The antibody Fv covered a mostly looped surface of its target, a DUF427 domain-containing protein from Stappiaceae. Prolines, an isoleucine and a methionine formed a nonpolar patch there, beside a helical aspartate and arginine and a second aspartate on a strand. None of these binders was made or tested, so every structure and binding effect is a prediction.

Target sequence: MTATALQAFNDAIRNPGNPDHLMVIKDVPRRIRIYHGATLIADSTSALRVLEIGKSFYDPVFYLPEADLKTGLVPVDRSTHCPIKGDASYVAVDGTEIGWVYRTPIPMADRLTAHYAFWPAKVRVVEGE

Starting heavy and light chains: VH: EVQLVESGGGLIQPGGSLRLSCVVSGFNFKKYGMSWIRQAPGKGLEWVSVIIKDVLTLYADSVKGRFTISRDSSQNTLYLQMNSLRAEDTAVYYCARLVSLGNAWGQGTLVTVSS VL: DIQMTQSPSPLSASVGDRVTITCQASQDISGYLNWYQQKPGKAPKLLIHDATSLHAGVPSRFSGSGSGTDFTFTISSLQPEDIATYYCQQLLSYPLTFGGGTKVEIK

This is the structural model for those sequences.
Amino acid sequence: MTATALQAFNDAIRNPGNPDHLMVIKDVPRRIRIYHGATLIADSTSALRVLEIGKSFYDPVFYLPEADLKTGLVPVDRSTHCPIKGDASYVAVDGTEIGWVYRTPIPMADRLTAHYAFWPAKVRVVEGE
Amino acid sequence: EVQLVESGGGLIQPGGSLRLSCVVSGFNFKKYGMSWIRQAPGKGLEWVSVIIKDVLTLYADSVKGRFTISRDSSQNTLYLQMNSLRAEDTAVYYCARLVSLGNAWGQGTLVTVSS
Amino acid sequence: DIQMTQSPSPLSASVGDRVTITCQASQDISGYLNWYQQKPGKAPKLLIHDATSLHAGVPSRFSGSGSGTDFTFTISSLQPEDIATYYCQQLLSYPLTFGGGTKVEIK
Repeated sequence: MTATALQAFNDAIRNPGNPDHLMVIKDVPRRIRIYHGATLIADSTSALRVLEIGKSFYDPVFYLPEADLKTGLVPVDRSTHCPIKGDASYVAVDGTEIGWVYRTPIPMADRLTAHYAFWPAKVRVVEGE
Repeated sequence: EVQLVESGGGLIQPGGSLRLSCVVSGFNFKKYGMSWIRQAPGKGLEWVSVIIKDVLTLYADSVKGRFTISRDSSQNTLYLQMNSLRAEDTAVYYCARLVSLGNAWGQGTLVTVSS
Repeated sequence: DIQMTQSPSPLSASVGDRVTITCQASQDISGYLNWYQQKPGKAPKLLIHDATSLHAGVPSRFSGSGSGTDFTFTISSLQPEDIATYYCQQLLSYPLTFGGGTKVEIK
């Protein structure tokens, strides 16, 4: 998929330092629940879905607002930087890192403020009622 | 069509308070960061404050502790509460959405702080 | 805080001239930079976003270039309606600082 194909999407955000790197943020119109084992981590009807394109084609990632978390998450002493989202902080449950959050994303990605995403290998995602 | 309309400016003495309003239409302003920017007469633009997702508020150092940004989504209105006003706060105040292709500014409201 | 140093200020030029305005950031901002035009009594109007991308409806005589710390805004052939003050703004991190502005006047 090329950058031209994504110009038809509202809310497309391009990395100005790498024109082949971009993302699209869409509202998810259905319920999303996130489980770690038997534990319900989050339950949201306000999730975002991020499609990100870079050197490779990334799978879409759900981002859930902090208000919809159902379990306390413990900060991990780790941070990473994304040039189109900003600095991510990482979080754990029961000593296992399960995901990340953008608490102060770069301004262009402000829709992701205080939204959590989760490692596919660490959680089970349930879509719908 | 995006529209932002500021109001609440006027003449106030130093130490006084004013509340600015910005009525927003044409987009779901809860989804985006909303900023206040000011411009003193004959001077450049200065970013003042932002509110994002009602969970993050940030301020320029020159106004921190004196100004409070807020919004009422049921009224589609952004506010700037300005307390302990000083002469250097005299400016036209703009509300704005600064997100990339959605960049939009109001026409501004003048605040004059003078004895 | 990221400081934005803009030059020249002011600038006089003739209709048809190529006009160049520069903006320097105090640290690497990648390409998170906007250019605005402001006419007296009016709100700023976005011309260029992401350093090089022309905003919808903006005439093609306007362009932007640069990345990192050094940015250039160009009017390829100055028109009478281009008399205005031009500002750069970084959008990498808060506070979202502006350059000091460049007032463009016709000789």

Numbering is sequential along each chain. Binder residues are marked heavy or light, and all others belong to the target.

The first mutant combined heavy Lys31→Arg + heavy Tyr32→Trp in CDR-H1. The lysine had formed a salt bridge with target Asp27 near the like charge of Arg111, while the tyrosine had only grazed Asp110 and Arg111. Predicted affinity was lower, and the starting design remained the incumbent. The arginine kept the bridge and the tryptophan lay against Arg111, but heavy Gly33 lost its backbone hydrogen bond to Asp110 and heavy Leu56 left Thr113. The two larger side chains may have shifted the heavy chain's seating.

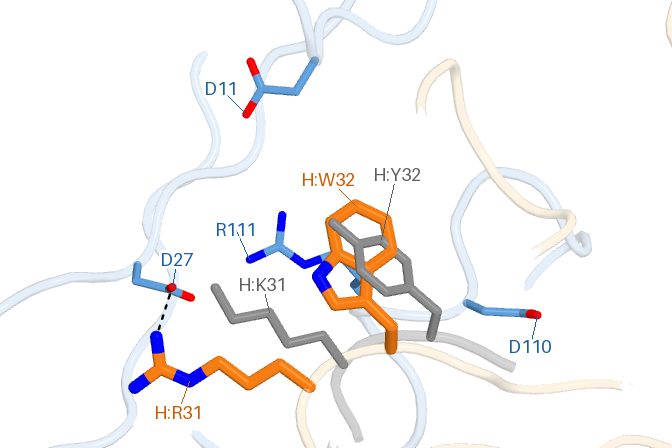
Heavy Lys31→Arg + heavy Tyr32→Trp, with old side chains in gray, new ones in orange and target residues, including Asp27, Asp110 and Arg111, in blue. In every panel, a dashed line is a polar contact in that particular model; the discussion ignores those that don't recur across predictions.

Light Gly31→Ile + light Tyr94→Trp changed a CDR-L1 glycine that brushed target Pro16 and a CDR-L3 tyrosine that rested on Pro107. This mutant was predicted to bind worse. The isoleucine added little contact, while the tryptophan stayed on Pro107 and hydrogen-bonded to the Pro105 backbone. Light Tyr32 moved its hydrogen bond from the backbone of Pro83 to that of Arg14, perhaps because a branched neighbor altered the loop.

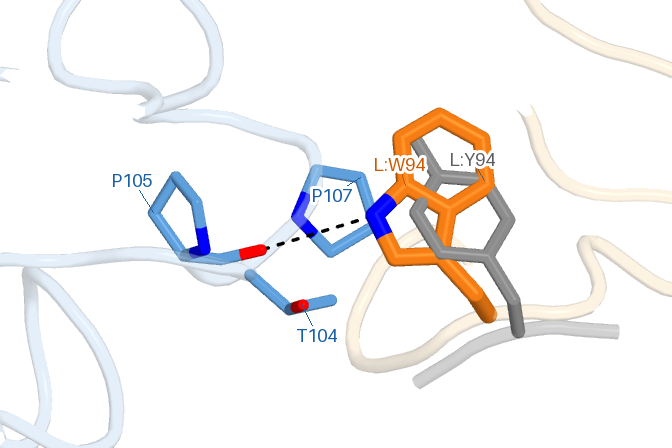
Light Tyr94→Trp beside target Pro105 and Pro107.

Light Tyr32→Asn + light Tyr94→His replaced two tyrosines. The first had covered target Pro16, Ile106 and Met108 and bonded to the Pro83 backbone, and the second had met Pro107. Predicted binding was sharply reduced, and the complex could not be modelled reliably. Smaller, more polar side chains probably covered the nonpolar patch poorly.

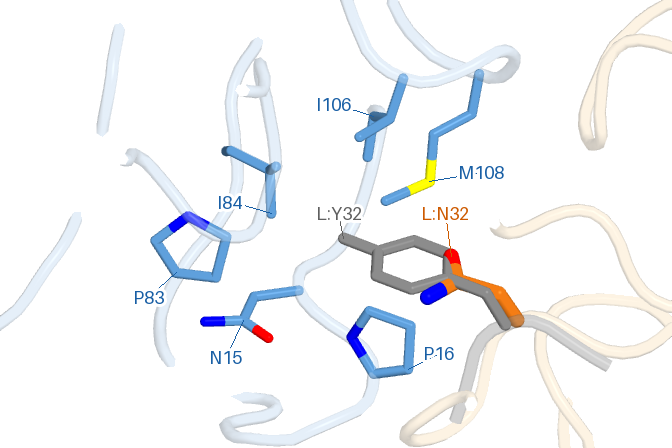
Light Tyr32→Asn among target Pro16, Pro83, Ile106 and Met108.

Heavy Lys31→Arg + heavy Lys53→Asn altered the partner of target Asp27 and a CDR-H2 lysine lying against Arg111. Predicted binding was essentially unchanged, and neither swap was kept. The arginine bridged to Asp27 and also reached Leu48 and the Ser46 backbone, while the asparagine hydrogen-bonded to the backbones of Arg111 and Thr113. The contacts did not explain why these additions brought no gain.

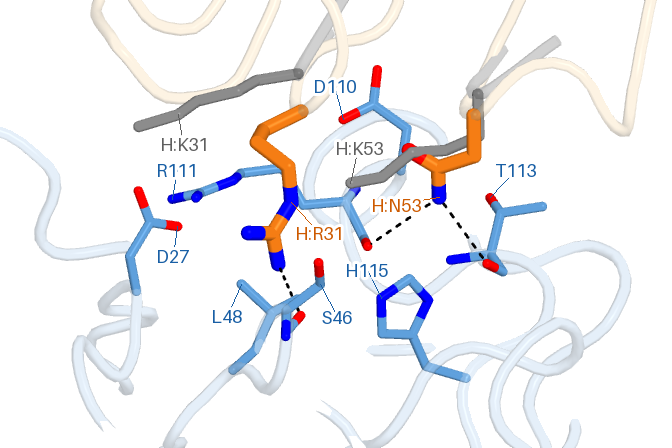
Heavy Lys31→Arg + heavy Lys53→Asn with target Asp27, Ser46, Leu48, Arg111 and Thr113.

Light Tyr94→Trp was then tried alone, enlarging the ring on target Pro107. The predicted effect was about neutral, and the tyrosine stayed. Tryptophan sat on the same proline, suggesting that either broad aromatic face served. The earlier loss therefore pointed to light Gly31→Ile, alone or in combination.

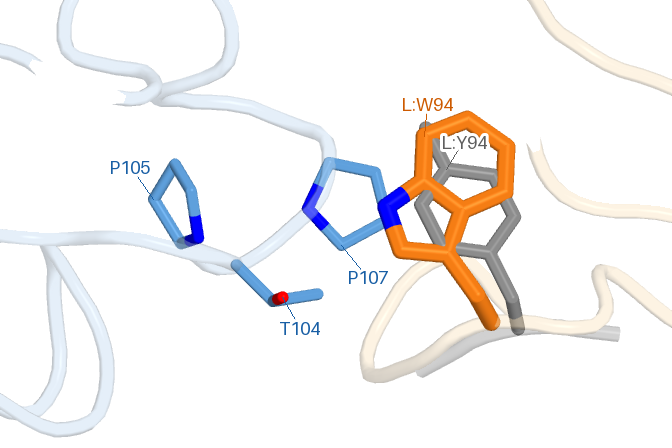
Light Tyr94→Trp near target Thr104, Pro105 and Pro107.

In light Gly31→Met + light Tyr32→Pro, the swaps fell on the glycine skimming target Pro16 and the tyrosine spanning Pro16, Ile106 and Met108. Predicted affinity was far lower, with no dependable binding geometry. Proline lacks an aromatic face and restricts the backbone, so the pair may have both uncovered the patch and distorted CDR-L1.

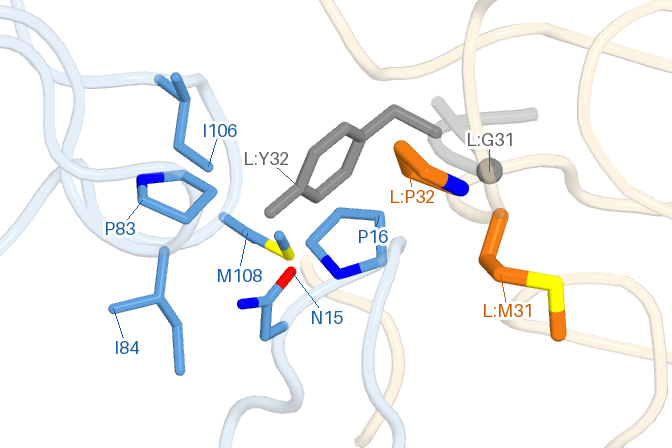
Light Gly31→Met + light Tyr32→Pro facing target Pro16, Ile106 and Met108.

Heavy Val99→Phe + light Tyr94→Arg changed a CDR-H3 valine in faint contact with target Met108 and Asp110, along with the ring on Pro107. The pair was expected to reduce affinity greatly, and its placement was uncertain. Crowding by phenylalanine or a charge against the proline could have been responsible.

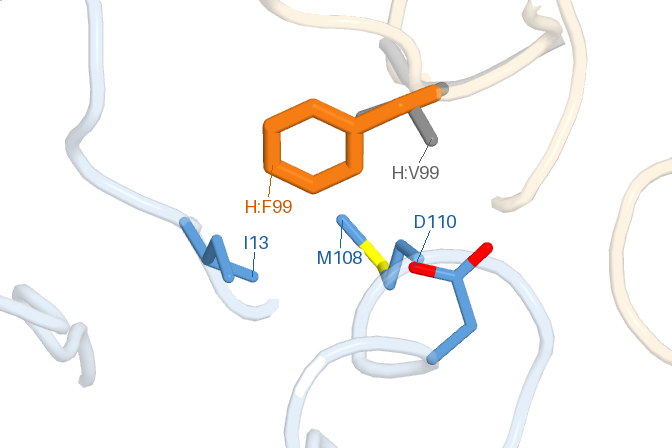
Heavy Val99→Phe near target Ile13, Met108 and Asp110.

Heavy Lys53→Asn + light Tyr32→Trp replaced the lysine against target Arg111 and the tyrosine over the nonpolar patch. Predicted affinity was higher, and this mutant became the incumbent. The tryptophan gave up the Pro83 hydrogen bond but added Ile84 to its packing partners, and the asparagine bonded to the Arg111 and Thr113 backbones. Heavy Val99 settled onto Pro107 and Met108, although heavy Gly33 lost its bond to Asp110. Wider nonpolar coverage and less positive charge beside Arg111 were both plausible causes, but neither swap was tried alone.

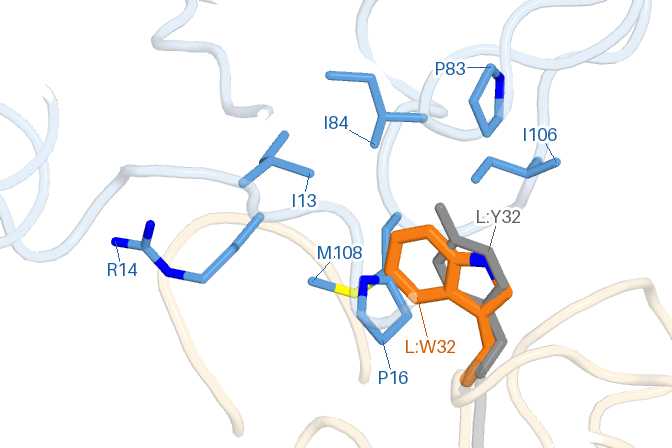
Light Tyr32→Trp among target Pro16, Pro83, Ile84, Ile106 and Met108.

Heavy Tyr32→Phe removed the hydroxyl from a ring that now leaned on target Arg111. The predicted effect was strongly negative, and no trustworthy complex emerged. A polar group may matter beside this charged surface, though the known contact did not explain so large a loss.

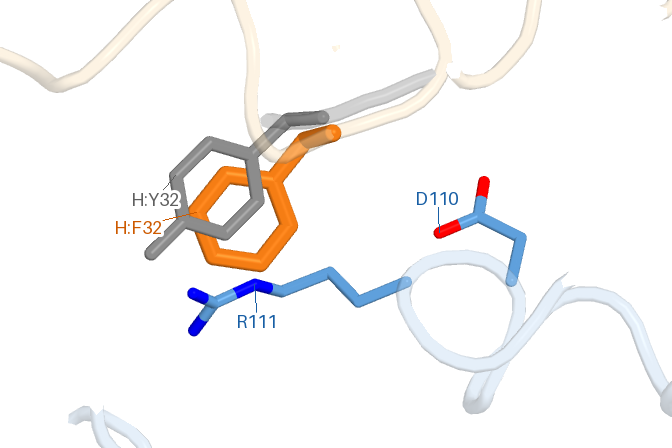
Heavy Tyr32→Phe overlaid on the earlier design's pose, with target Asp110 and Arg111.

Heavy Tyr32→Trp + heavy Val99→Asn changed the same ring on target Arg111 and the valine on Pro107 and Met108. Predicted binding was improved, and both swaps were carried forward. The tryptophan stayed against Arg111, while the asparagine touched Met108 and hydrogen-bonded to its backbone and to Asp110. Heavy Leu101 reached Ile13, whereas heavy Ser100 and light Tyr94 lost bonds to Asp110. An amide seemed suited to this boundary between nonpolar and charged surface, but its share could not be separated from the tryptophan's.

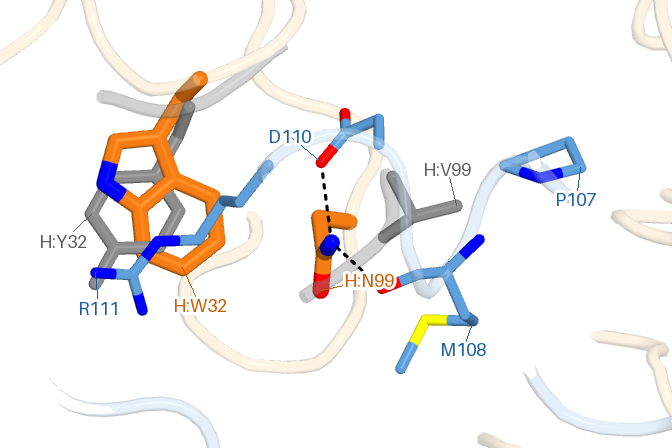
Heavy Tyr32→Trp + heavy Val99→Asn with target Pro107, Met108, Asp110 and Arg111.

Next came heavy Gly33→Leu + light Trp32→Tyr. In the incumbent, the glycine again made its backbone bond to target Asp110, and the tryptophan covered Ile13, Pro16, Ile84, Ile106 and Met108. The mutant was predicted to bind much worse and could not be placed with confidence. Since tyrosine had been accommodated earlier, the likelier cause was a leucine with too little room near Asp110.

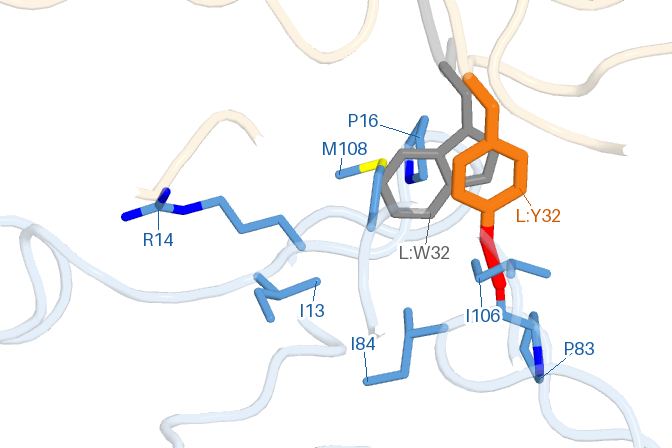
Light Trp32→Tyr among target Ile13, Pro16, Ile84, Ile106 and Met108.

Heavy Lys31→Arg was tried by itself, at a lysine that now touched target Ser46 and Leu48 and bonded to the Ser46 backbone, without bridging to Asp27. The swap was expected to enhance affinity and entered the incumbent. Arginine restored the salt bridge while keeping the Ser46 bond and the Leu48 contact. Its longer reach and branched charged tip probably let it serve all three. The same swap had brought no gain in two earlier pairs, so its value appeared to depend on the surrounding residues.

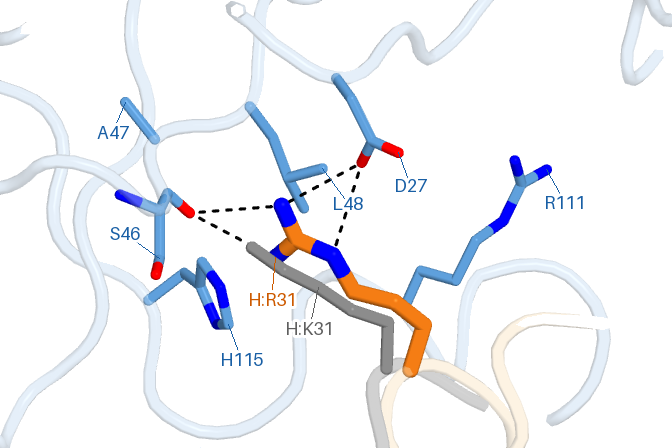
Heavy Lys31→Arg beside target Asp27, Ser46 and Leu48.

Heavy Gly33→Pro + heavy Ser100→Asn altered the backbone partner of target Asp110 and a CDR-H3 serine against Met108. Predicted affinity was much lower, leaving no reliable structure to inspect. Proline has no backbone NH to donate and is bulkier than glycine, which may have spoiled the approach to Asp110, though the asparagine could also have contributed.

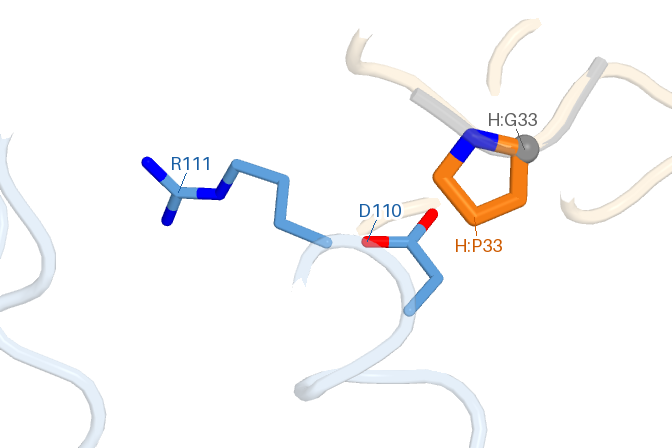
Heavy Gly33→Pro overlaid on the earlier design's pose, with target Asp110 and Arg111.

Heavy Trp32→Asp put an acid in place of the ring lying on target Arg111. Predicted binding was reduced. The aspartate did form a salt bridge with Arg111, but heavy Gly33 and heavy Asn99 both lost their hydrogen bonds to Asp110. A charge that attracted the arginine probably also repelled the neighboring aspartate, and the aromatic packing was gone.

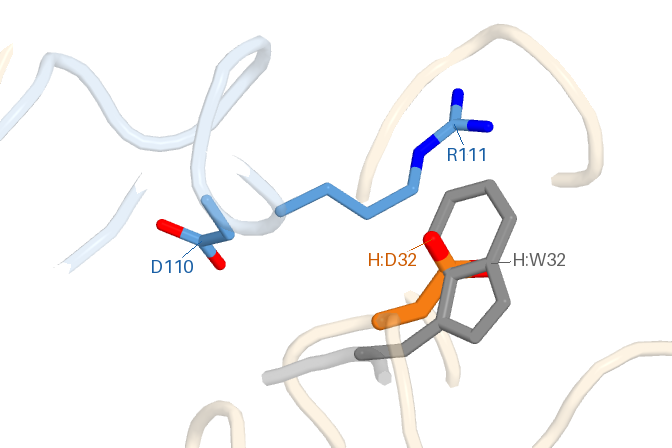
Heavy Trp32→Asp next to target Asp110 and Arg111.

Light Ser30→Tyr + light Trp32→Tyr changed a serine at the fringe of target Asn15, Pro16 and Gly17, and the tryptophan on Pro16, Ile84, Ile106 and Met108. The predicted effect was negative. Light Tyr30 found no lasting contact, and light Tyr32 regained the Pro83 backbone bond but lost Ile84 and Met108. Nonpolar coverage seemed to be worth more here than that hydrogen bond.

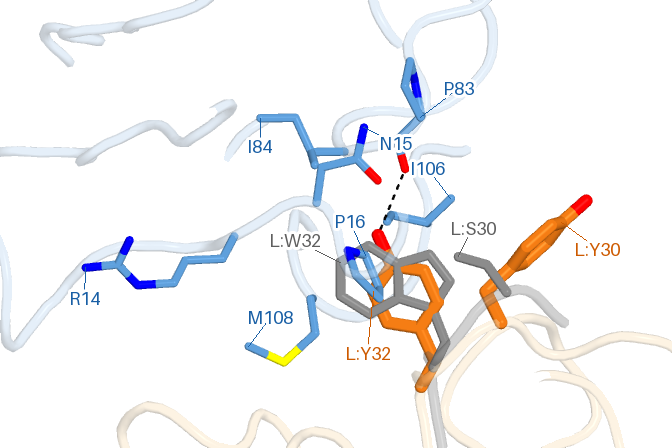
Light Ser30→Tyr + light Trp32→Tyr with target Pro16, Pro83, Ile84 and Met108.

Heavy Arg31→Ile + light Leu96→Val replaced the arginine engaging target Asp27, Ser46 and Leu48, and a CDR-L3 leucine on Pro107. This mutant was predicted to bind far worse, and its orientation was unresolved. Isoleucine could supply neither the salt bridge nor the side-chain hydrogen bond, and valine may have fallen short of the proline.

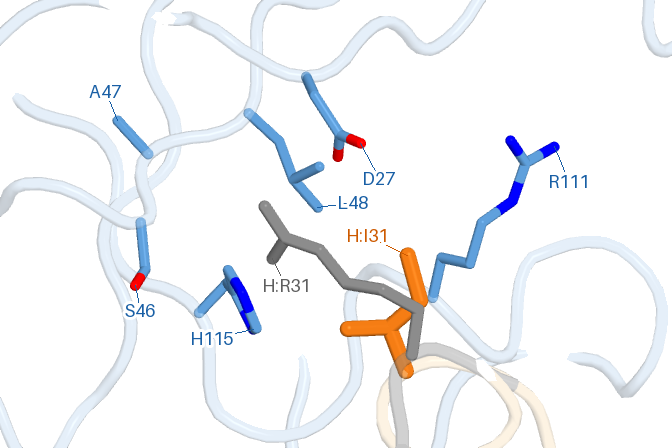
Heavy Arg31→Ile overlaid on the earlier design's pose, with target Asp27, Ser46 and Leu48.

Light Leu91→Met + light Leu92→Met exchanged two CDR-L3 leucines, the first against target Met108 and the second just reaching Ile106 and Pro107. Predicted affinity was about the same, so the incumbent stood. Light Met91 touched Pro107 as well as Met108, while light Met92 stayed peripheral. Nonpolar side chains of similar size appeared interchangeable here.

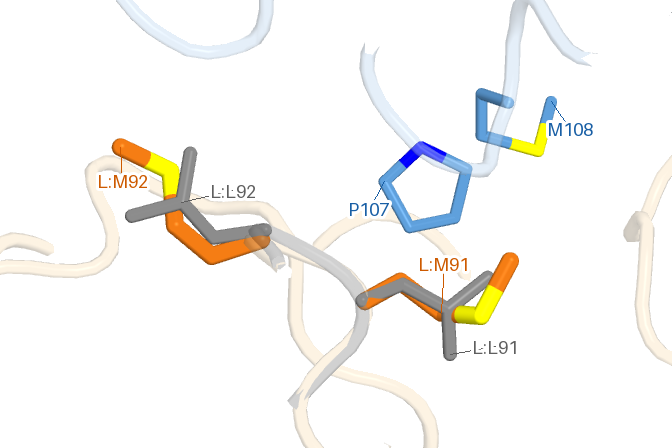
Light Leu91→Met + light Leu92→Met beside target Pro107 and Met108.

The best design overall carried heavy Lys31→Arg + heavy Tyr32→Trp + heavy Lys53→Asn + heavy Val99→Asn + light Tyr32→Trp. It was predicted to bind far better than the starting design, and its interface was modelled with confidence.

Final heavy and light chains: VH: EVQLVESGGGLIQPGGSLRLSCVVSGFNFKRWGMSWIRQAPGKGLEWVSVIINDVLTLYADSVKGRFTISRDSSQNTLYLQMNSLRAEDTAVYYCARLNSLGNAWGQGTLVTVSS VL: DIQMTQSPSPLSASVGDRVTITCQASQDISGWLNWYQQKPGKAPKLLIHDATSLHAGVPSRFSGSGSGTDFTFTISSLQPEDIATYYCQQLLSYPLTFGGGTKVEIK

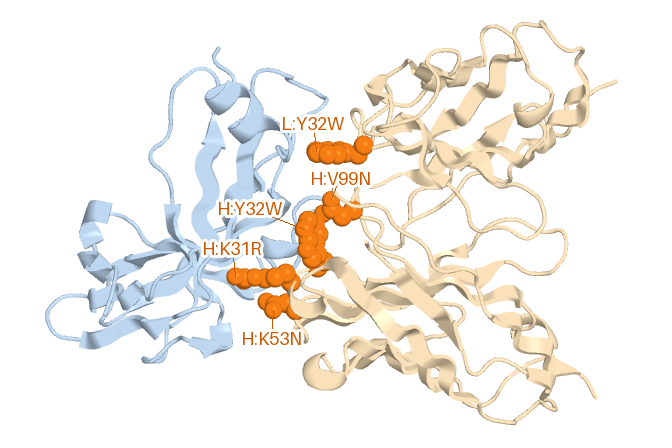
The whole final complex, with the target in pale blue, the binder in pale orange and side chains that differ from the start as orange spheres.

The predictions favored broad nonpolar cover from the light chain. Light Trp32 spanned target Pro16, Ile84, Ile106 and Met108. Tyrosine or tryptophan at light 94 joined light Leu96 on Pro107, and leucine or methionine at light 91 met Met108.

From the heavy chain they favored well-placed polar groups: heavy Arg31 for target Asp27 and Ser46, heavy Asn53 for the Thr113 backbone, and heavy Gly33 and heavy Asn99 for Asp110. An aromatic ring with a polar group at heavy 32 lay against Arg111. Support for both asparagines and for choosing tryptophan over tyrosine came only from paired swaps. Heavy Ile52, heavy Val55, heavy Leu56 and heavy Leu101 added packing but were never varied.

The predictions disfavored phenylalanine or aspartate at heavy 32, even when the aspartate gained a salt bridge. On the less certain evidence of pairs, they also argued against replacing heavy Gly33 or light Gly31, putting small or charged residues in place of the rings at light 32 and light 94, placing phenylalanine at heavy 99, shortening light Leu96, or removing the positive charge that faced target Asp27.